The target is glucosyl-3-phosphoglycerate phosphatase from Streptomycetaceae.

Target sequence: MAQARRAARLLASLKPDAIVASDLQRAAATAAELAAVTGLPVEHDEALRETYAGEWQGLTHDEILGKYGEQYAAWKRGEPVRRGGGELETEVADRAAPVVLAHADRLPAGGTLVVVSHGGTIRTTIGRLLGLESSYWEGLGGLSNCCWSVLGEGARGWRLMEHNAGTLPEPVLGDDD

Starting minibinder sequence: VEDEDEDEEIRRFRRRFRRRLYRFAVENGDEEAIEALRKPGRFDVGDLRLRFKPFKIILLAAS

Predicted structure:
Amino acid sequence: MAQARRAARLLASLKPDAIVASDLQRAAATAAELAAVTGLPVEHDEALRETYAGEWQGLTHDEILGKYGEQYAAWKRGEPVRRGGGELETEVADRAAPVVLAHADRLPAGGTLVVVSHGGTIRTTIGRLLGLESSYWEGLGGLSNCCWSVLGEGARGWRLMEHNAGTLPEPVLGDDD
Amino acid sequence: VEDEDEDEEIRRFRRRFRRRLYRFAVENGDEEAIEALRKPGRFDVGDLRLRFKPFKIILLAAS
């Protein structure tokens, strides 16, 4: 919760216009921290849930490697894999990216949307919005808890301004002072 | 005391974010955004819509 409150305080200072969140409890709780500071409502959408990972769910990393080692290796190579018999990464992007874009399209000019979701869904959404083939999406790297990435609208589509920000304290020295 | 430290962190965060928006505008050749962000005076990050017209999406990871 302390990480979520810090992220909420920082992101609220940017005066976002809208919040959309996964309906899973951990994302709803994180979004509630942002809503409390901004006064904005949170729209929840199950399309922003984490990747359904089937039989991998509840397993440790070592258990996945032991039981699903080849499946894990194929996924790391960028092959289209249903981890644990669950969703493909492209299926996650197929459900999440349209929701993100629909909310962004309703922003006022120059507006800011905050999407509160989960590491896997965020990474696939970024990959889809940047126009990358899904085999490259793992190369973006994962997001840390209560950290964020920033996309800016460019002339040819979305561009990644920051990835996995918030892992370090803001510098104490006066950068613009 | 703790509230004052948080206010300082927020101010530094907003200044860094403004600089990132400016760099993004320059890198994309967005002359309208460059001009809007260059104007003299203290930049109020809370007025981002007037200063940086392109939409921004922030994707925050839950725990």
């Amino acid at each position: 919760m302390a990480q979520a409150r810090r992220a909420a305080r920082l992101l609220a200072s940017l005066k976002p216009d809208a919040i959309v969140a996964s309906d899973l409890q951990r994302a709803a709780a994180t979004a509630a921290e942002l809503a409390a500071v901004t006064g904005l409502p949170v729209e929840h959408d199950e399309a922003l849930r984490e990747t359904y990972a089937g039989e991998w769910q509840g397993l440790t990393h070592d258990e996945i490697l032991g039981k699903y080692g080849e499946q894990y290796a194929a996924w790391k190579r960028g092959e289209p894999v249903r981890r644990g018999g669950g969703e493909l990464e492209t299926e996650v992007a197929d459900r999440a990216a349209p929701v993100v874009l629909a909310h962004a399209d309703r922003l006022p000019a120059g507006g800011t949307l905050v999407v509160v979701s989960h590491g896997g869904t965020i990474r696939t959404t970024i990959g889809r919005l940047l126009g990358l083939e899904s085999s490259y999406w793992e190369g973006l790297g994962g997001l840390s808890n209560c950290c964020w990435s920033v996309l800016g609208e460019g002339a040819r589509g979305w561009r990644l301004m920051e990835h996995n920000a918030g892992t370090l304290p803001e510098p104490v020295l006066g950068d613009d002072d | 005391v703790e509230d004052e430290d948080e206010d300082e962190e927020i101010r530094r965060f907003r200044r860094r974010f403004r600089r990132r928006l400016y760099r993004f505008a320059v890198e994309n050749g967005d002359e309208e955004a460059i001009e809007a962000l260059r104007k003299p005076g203290r930049f109020d990050v809370g007025d981002l819509r007037l200063r940086f017209k392109p939409f921004k999406i922030i994707l925050l990871a839950a725990s």

All structures and changes in binding described here are predictions, not measurements.

## Round 1: V45→N and K53→V

With V45→N and K53→V, predicted affinity stays about the same. Binder V45, in helix 3, rests against target L14, while asparagine finds no lasting partner. Loop residue K53 shares a backbone hydrogen bond with target G110, which valine only grazes. Neither contact appears essential, and the starting design remains the parent sequence.

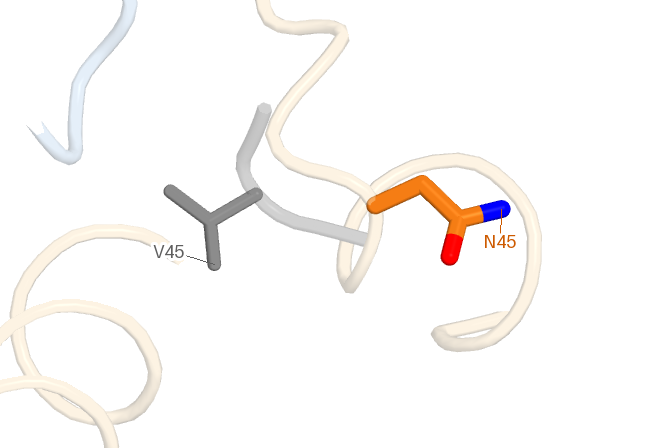
V45→N with the old binder overlaid on the new pose and no target residue near enough to draw; in the close-ups, old side chains are gray, new ones orange and target residues blue. Only one of the repeated predictions is pictured each time, with dashes for its possible hydrogen bonds; the text goes by what most predictions agree on, which may be fewer bonds.

## Round 2: R15→A and A61→P

R15→A and A61→P together are expected to reduce affinity. In binder helix 1, alanine gives up R15's salt bridge to target D176. A61, in the binder's strand, forms backbone hydrogen bonds with target C146 and C147. Proline touches target I122, L143 and C147, but it has no amide hydrogen to donate, and those bonds disappear. Broken strand pairing is a likely cost, though the lost salt bridge may contribute.

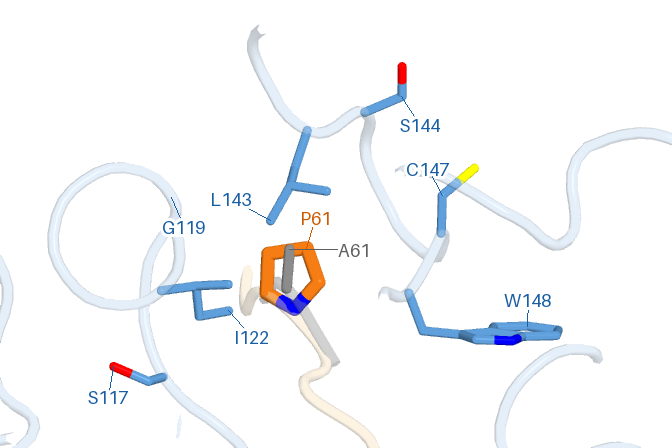
A61→P among target residues including I122, L143 and C147.

## Round 3: E9→D and L59→F

The modelled interaction gets weaker with E9→D and L59→F. Binder E9, in helix 1, pairs with target R6 and R9 and touches L10 and E170; the shorter aspartate keeps only R6. On the strand, L59 sits among target V115, I122, I126 and L151. Phenylalanine retains these and adds V100 and T125, so the ring may crowd the site, or its gains may not offset aspartate's shorter reach.

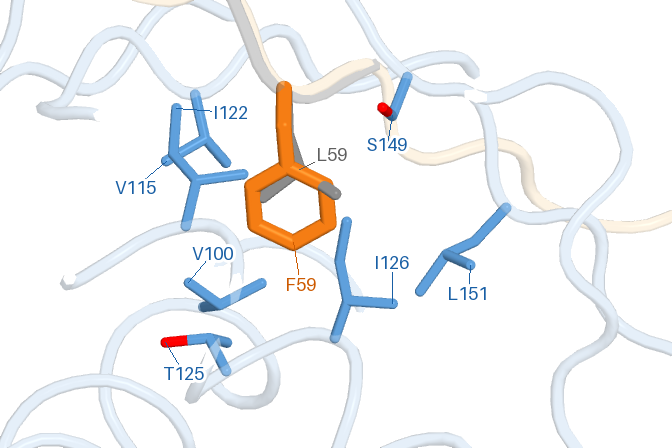
L59→F with target residues including V100, V115, I122, T125, I126 and L151.

## Round 4: R19→H and L60→V

Combining R19→H with L60→V lowers predicted affinity. Histidine in binder helix 1 loses the arginine's salt bridge to target D175. On the strand, valine preserves L60's backbone bonds to target V115 and S117 and its contacts with V116 and W148, but no longer reaches L11, T30 or C146. It probably leaves that largely hydrophobic pocket underfilled.

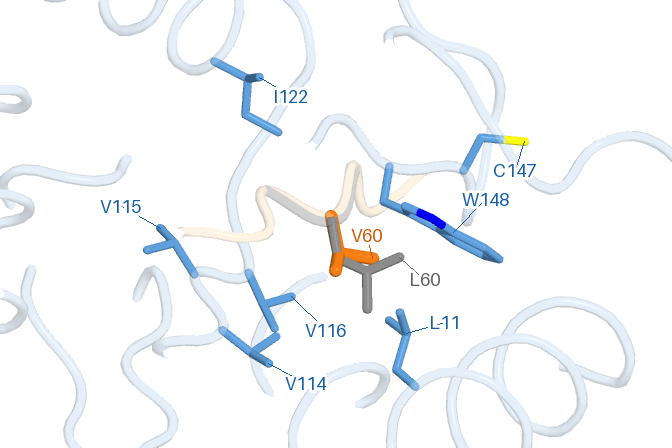
L60→V near target L11, V115, V116 and W148.

## Round 5: G46→D and F55→V

G46→D and F55→V are expected to enhance affinity. Position 46, in binder helix 3, has no steady contact with the target before or after. Just ahead of the strand, V55 keeps the phenylalanine's contacts with target L107, E153 and W158 and its backbone bond to E153, dropping only A109. Binder I57 also gains target L113, and R14 bonds to the backbone of target S13, while a few other contacts fade.

A compact, β-branched residue may suit the entry to the strand, although an indirect effect of D46 cannot be excluded. Both mutations enter the parent sequence.

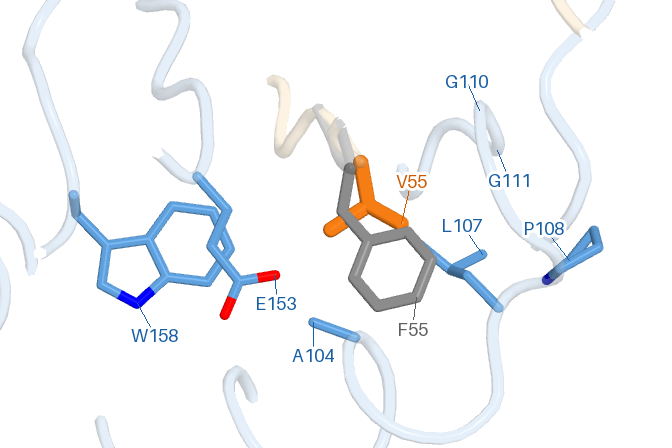
F55→V beside target residues including L107, E153 and W158.

## Round 6: K56→N and A62→L

After K56→N and A62→L, the modelled interaction is far weaker. Binder K56 anchors the start of the strand through hydrogen bonds to the backbone of target G110, G111 and L113. At the other end, A62 lies against target R26 and A27 and bonds to the backbone of S117. The mutant cannot be placed reliably, so its contacts are unknown. Leucine may be too bulky here, and asparagine generally favors strands less than lysine does.

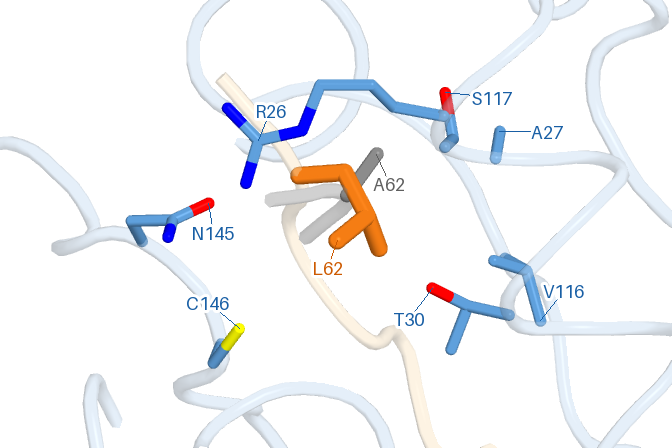
A62→L with target residues including R26, A27, T30 and S117.

## Round 7: E6→D and K53→H

Predicted affinity falls with E6→D and K53→H. In binder helix 1, D6 keeps the contact with target R9 and adds a salt bridge to it, while H53 retains the loop's backbone bond to target G110. These contacts do not explain the decline, though binder I57 does lose target L113.

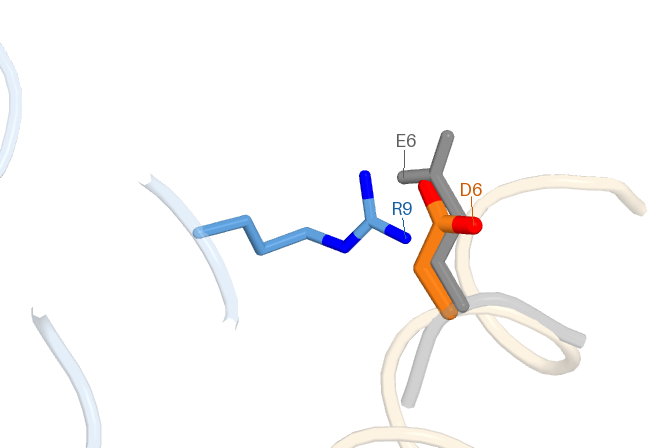
E6→D next to target R9.

## Round 8: R15→I and F52→A

The pair R15→I and F52→A weakens the modelled interaction. In the parent sequence, R15 forms a salt bridge with D175 in the target's acidic tail, and isoleucine makes no stable contact in its place. Binder loop residue 52 only brushes the target around G110, as either phenylalanine or alanine. As in round 2, removing R15 accompanies a decline, but F52 could also matter by supporting the binder's own fold.

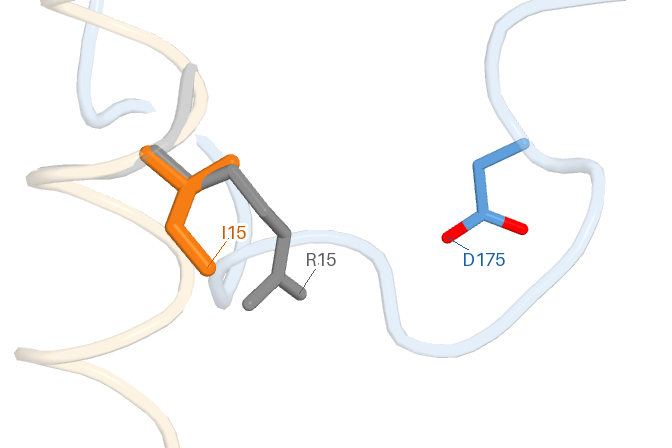
R15→I and target D175.

## Round 9: K56→L and L60→A

K56→L with L60→A is expected to reduce affinity. Binder L56 keeps the strand pairing and picks up target M161, but loses the lysine's hydrogen bond to the backbone of target G110. A60 also stays paired, yet gives up all of the leucine's contacts with target L11, T30, V116, C146 and W148. This fits round 4 in suggesting that the pocket needs filling even when the backbone bonds hold.

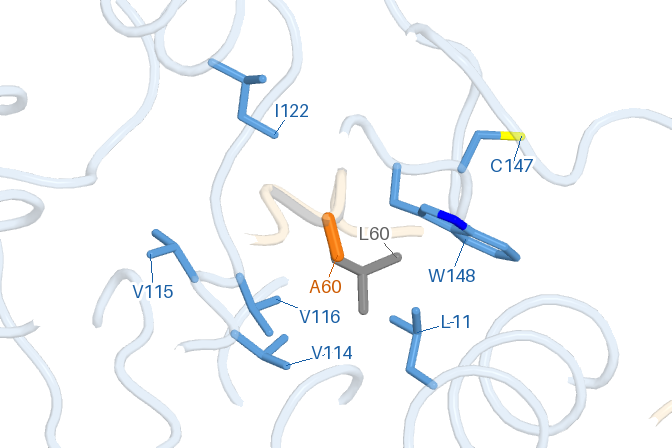
L60→A near target L11, V115, V116 and W148.

## Round 10: V55→F and I57→R

Introducing V55→F and I57→R makes the modelled interaction much weaker. Binder I57 normally nestles among target V100, A104, L113 and W158 and pairs with the backbone of L151. The pose now shifts: R57 hydrogen-bonds to target G110, G111, T112 and L113, and F55 touches only E153. Since the starting design accommodates F55, the likelier cause is a charged side chain that cannot settle into the hydrophobic pocket.

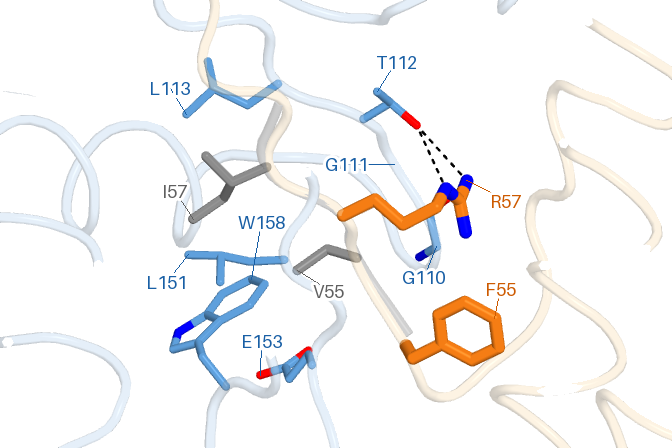
I57→R and V55→F with target residues including G110, G111, T112, L113, E153 and W158.

## Round 11: R12→L and F24→Y

R12→L and F24→Y, both in binder helix 1, lower predicted affinity. Leucine loses the arginine's contacts with target E170 and V172. F24 lies across target G152, E153, G154, R159 and M161; tyrosine stays there and hydrogen-bonds to the backbone of the first three. Those bonds may not repay the cost of stripping water from a hydroxyl, but the two mutations cannot be separated.

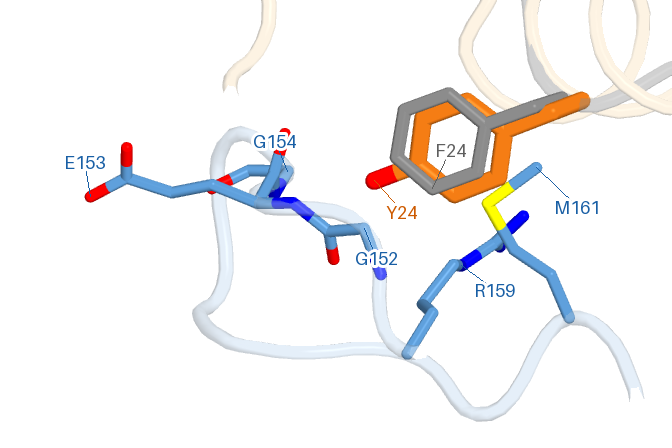
F24→Y against target G152, E153, G154, R159 and M161.

## Round 12: F13→Y and L60→F

The modelled interaction weakens with F13→Y and L60→F. Binder F13, in helix 1, covers target L10, L11, L14 and W148 and touches E170. Tyrosine adds hydrogen bonds to target W148 and E162 but loses L11 and E170, and binder R16 loses its salt bridge to E170. On the strand, F60 keeps the leucine's contacts and adds target A7 and V114. Both enlarged side chains border target W148, so crowding is plausible.

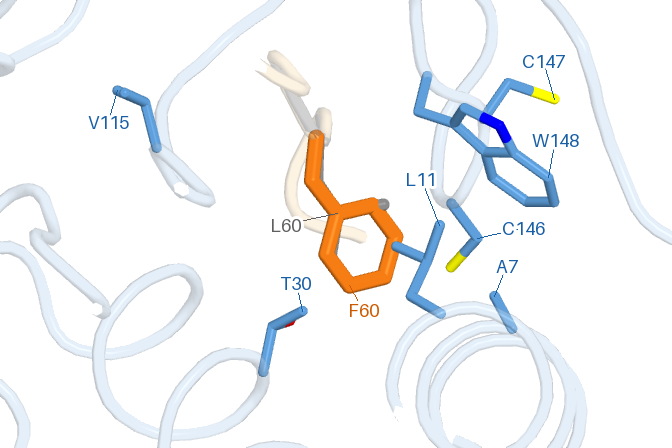
L60→F among target residues including A7, L11, T30, C146 and W148.

## Round 13: R12→A and N28→E

With R12→A and N28→E, the modelled interaction gets stronger. Near the end of binder helix 1, N28 only skims the target. Glutamate forms a salt bridge with target R159, hydrogen-bonds to the backbone of A155 and rests on G154, so its added reach and charge probably account for the gain. A12 loses target E170 and V172, as leucine did in round 11, suggesting that those contacts are dispensable. Both mutations join the parent sequence.

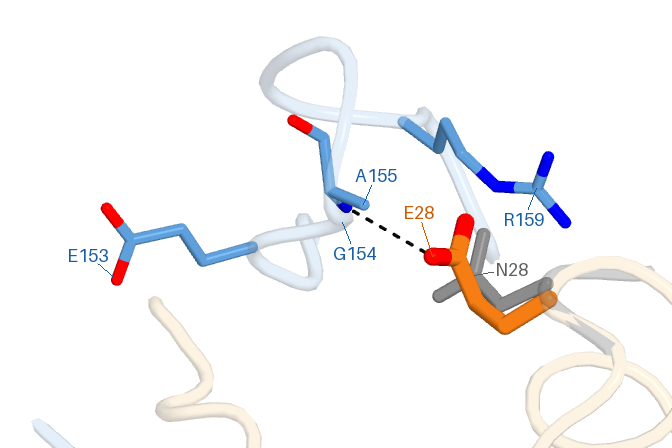
N28→E with target E153, G154, A155 and R159.

## Round 14: D30→N and F52→M

D30→N and F52→M are expected to reduce affinity sharply. Both sit in binder loops. Position 30 has no steady target contact in either form, and methionine loses only F52's glancing touch on target G110. The contacts do not explain so large a change; a disturbance of the binder's own structure is possible.

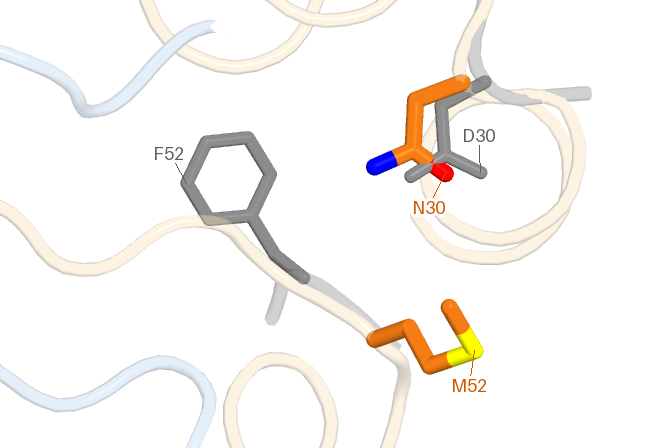
F52→M and D30→N with the old binder overlaid on the new pose and no target residue close enough to draw.

## Round 15: R14→K and E27→D

Predicted affinity is essentially unchanged by R14→K and E27→D, both in binder helix 1. K14 still touches target S13 but loses the hydrogen bond to its backbone. D27 trades the salt bridge with target R159 for a backbone hydrogen bond, perhaps tolerated because binder E28 still pairs with that arginine. The parent sequence is kept.

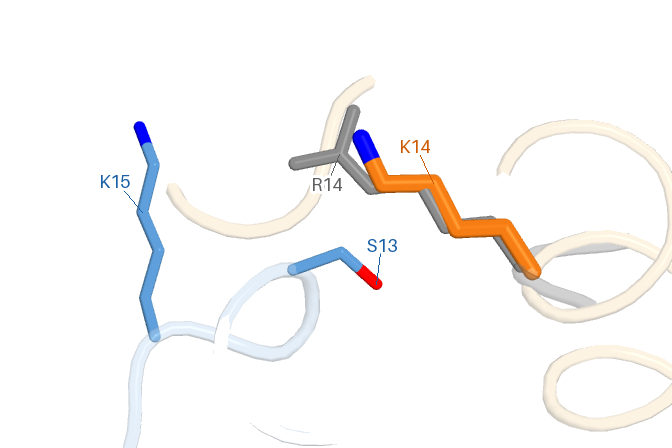
R14→K near target S13 and K15.

## Round 16: E27→D and A62→V

E27→D combined with A62→V leaves the modelled interaction about as strong as before. Binder D27 again swaps its salt bridge to target R159 for a backbone bond. V62 keeps the alanine's contacts and adds target T30 and a backbone bond to H118, while binder L60 loses T30. There seems to be room for valine, without net benefit, and the parent sequence stands.

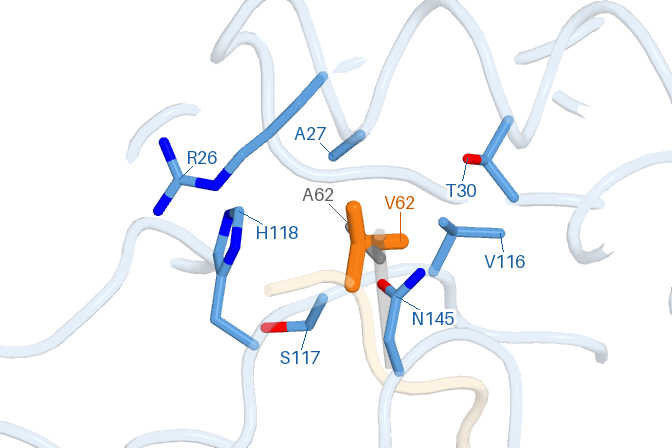
A62→V with target residues including R26, A27, T30, S117 and H118.

## Round 17: P54→G and K56→L

P54→G and K56→L bring predicted affinity down. Binder P54 makes only fleeting target contacts, whereas glycine gains a backbone bond to target G110, possibly at the price of a floppier loop. As in round 9, L56 gains target M161 but loses the lysine's hydrogen bond to G110. Both declines are consistent with a preference for lysine, though neither isolates it.

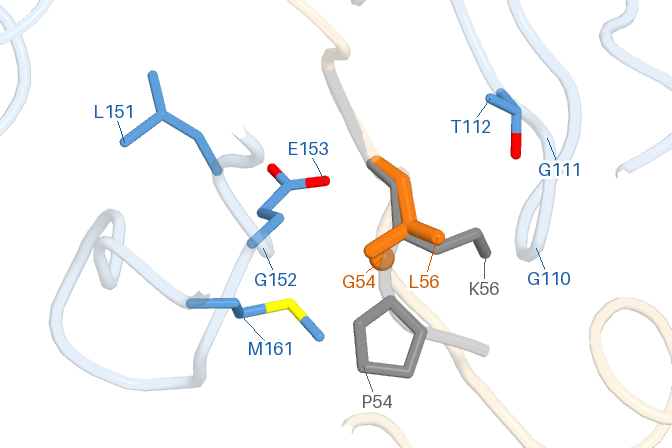
K56→L and P54→G with target residues including G110, G111, T112 and M161.

## What the predictions favor

The best design is the parent sequence from round 13, carrying R12→A, N28→E, G46→D and F55→V. Its predicted affinity is far higher than the starting design's, and its interface is modelled with confidence.

Final sequence: VEDEDEDEEIRAFRRRFRRRLYRFAVEEGDEEAIEALRKPGRFDVDDLRLRFKPVKIILLAAS

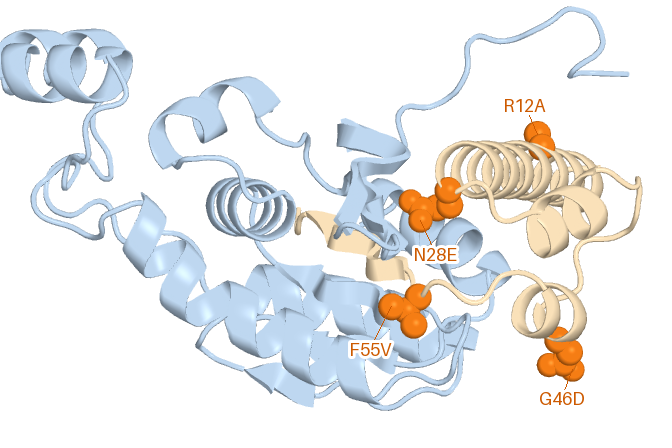
The final complex, with the target pale blue, the binder pale orange and side chains that differ from the start as orange spheres.

Because mutations come in pairs, preferences at single positions are inferences. The predictions favor a binder strand, with its flanking residues spanning 55 to 62, that hydrogen-bonds to target G111–S117 on one side and C146–E153 on the other. Its side chains should be aliphatic and sized to their pockets: valine at 55, isoleucine at 57 and 58, leucine at 59 and 60, alanine at 61, and alanine or valine at 62. Lysine at 56 adds a bond to target G110.

On binder helix 1, the models favor F13 over the target's patch around L10, L14 and W148, and F24 against G152 and M161. Complementary charges line the edges, with binder E9 facing target R6 and R9, and E28 facing R159. R15 seems worth keeping, while R12 can go.

The predictions argue against charge at binder position 57, proline in the strand, smaller or aromatic residues at 60, and tyrosine at 13 or 24. Leucine at 62 is suspect, and changes to D30, F52 or P54 call for caution even though these residues have little or no contact with the target.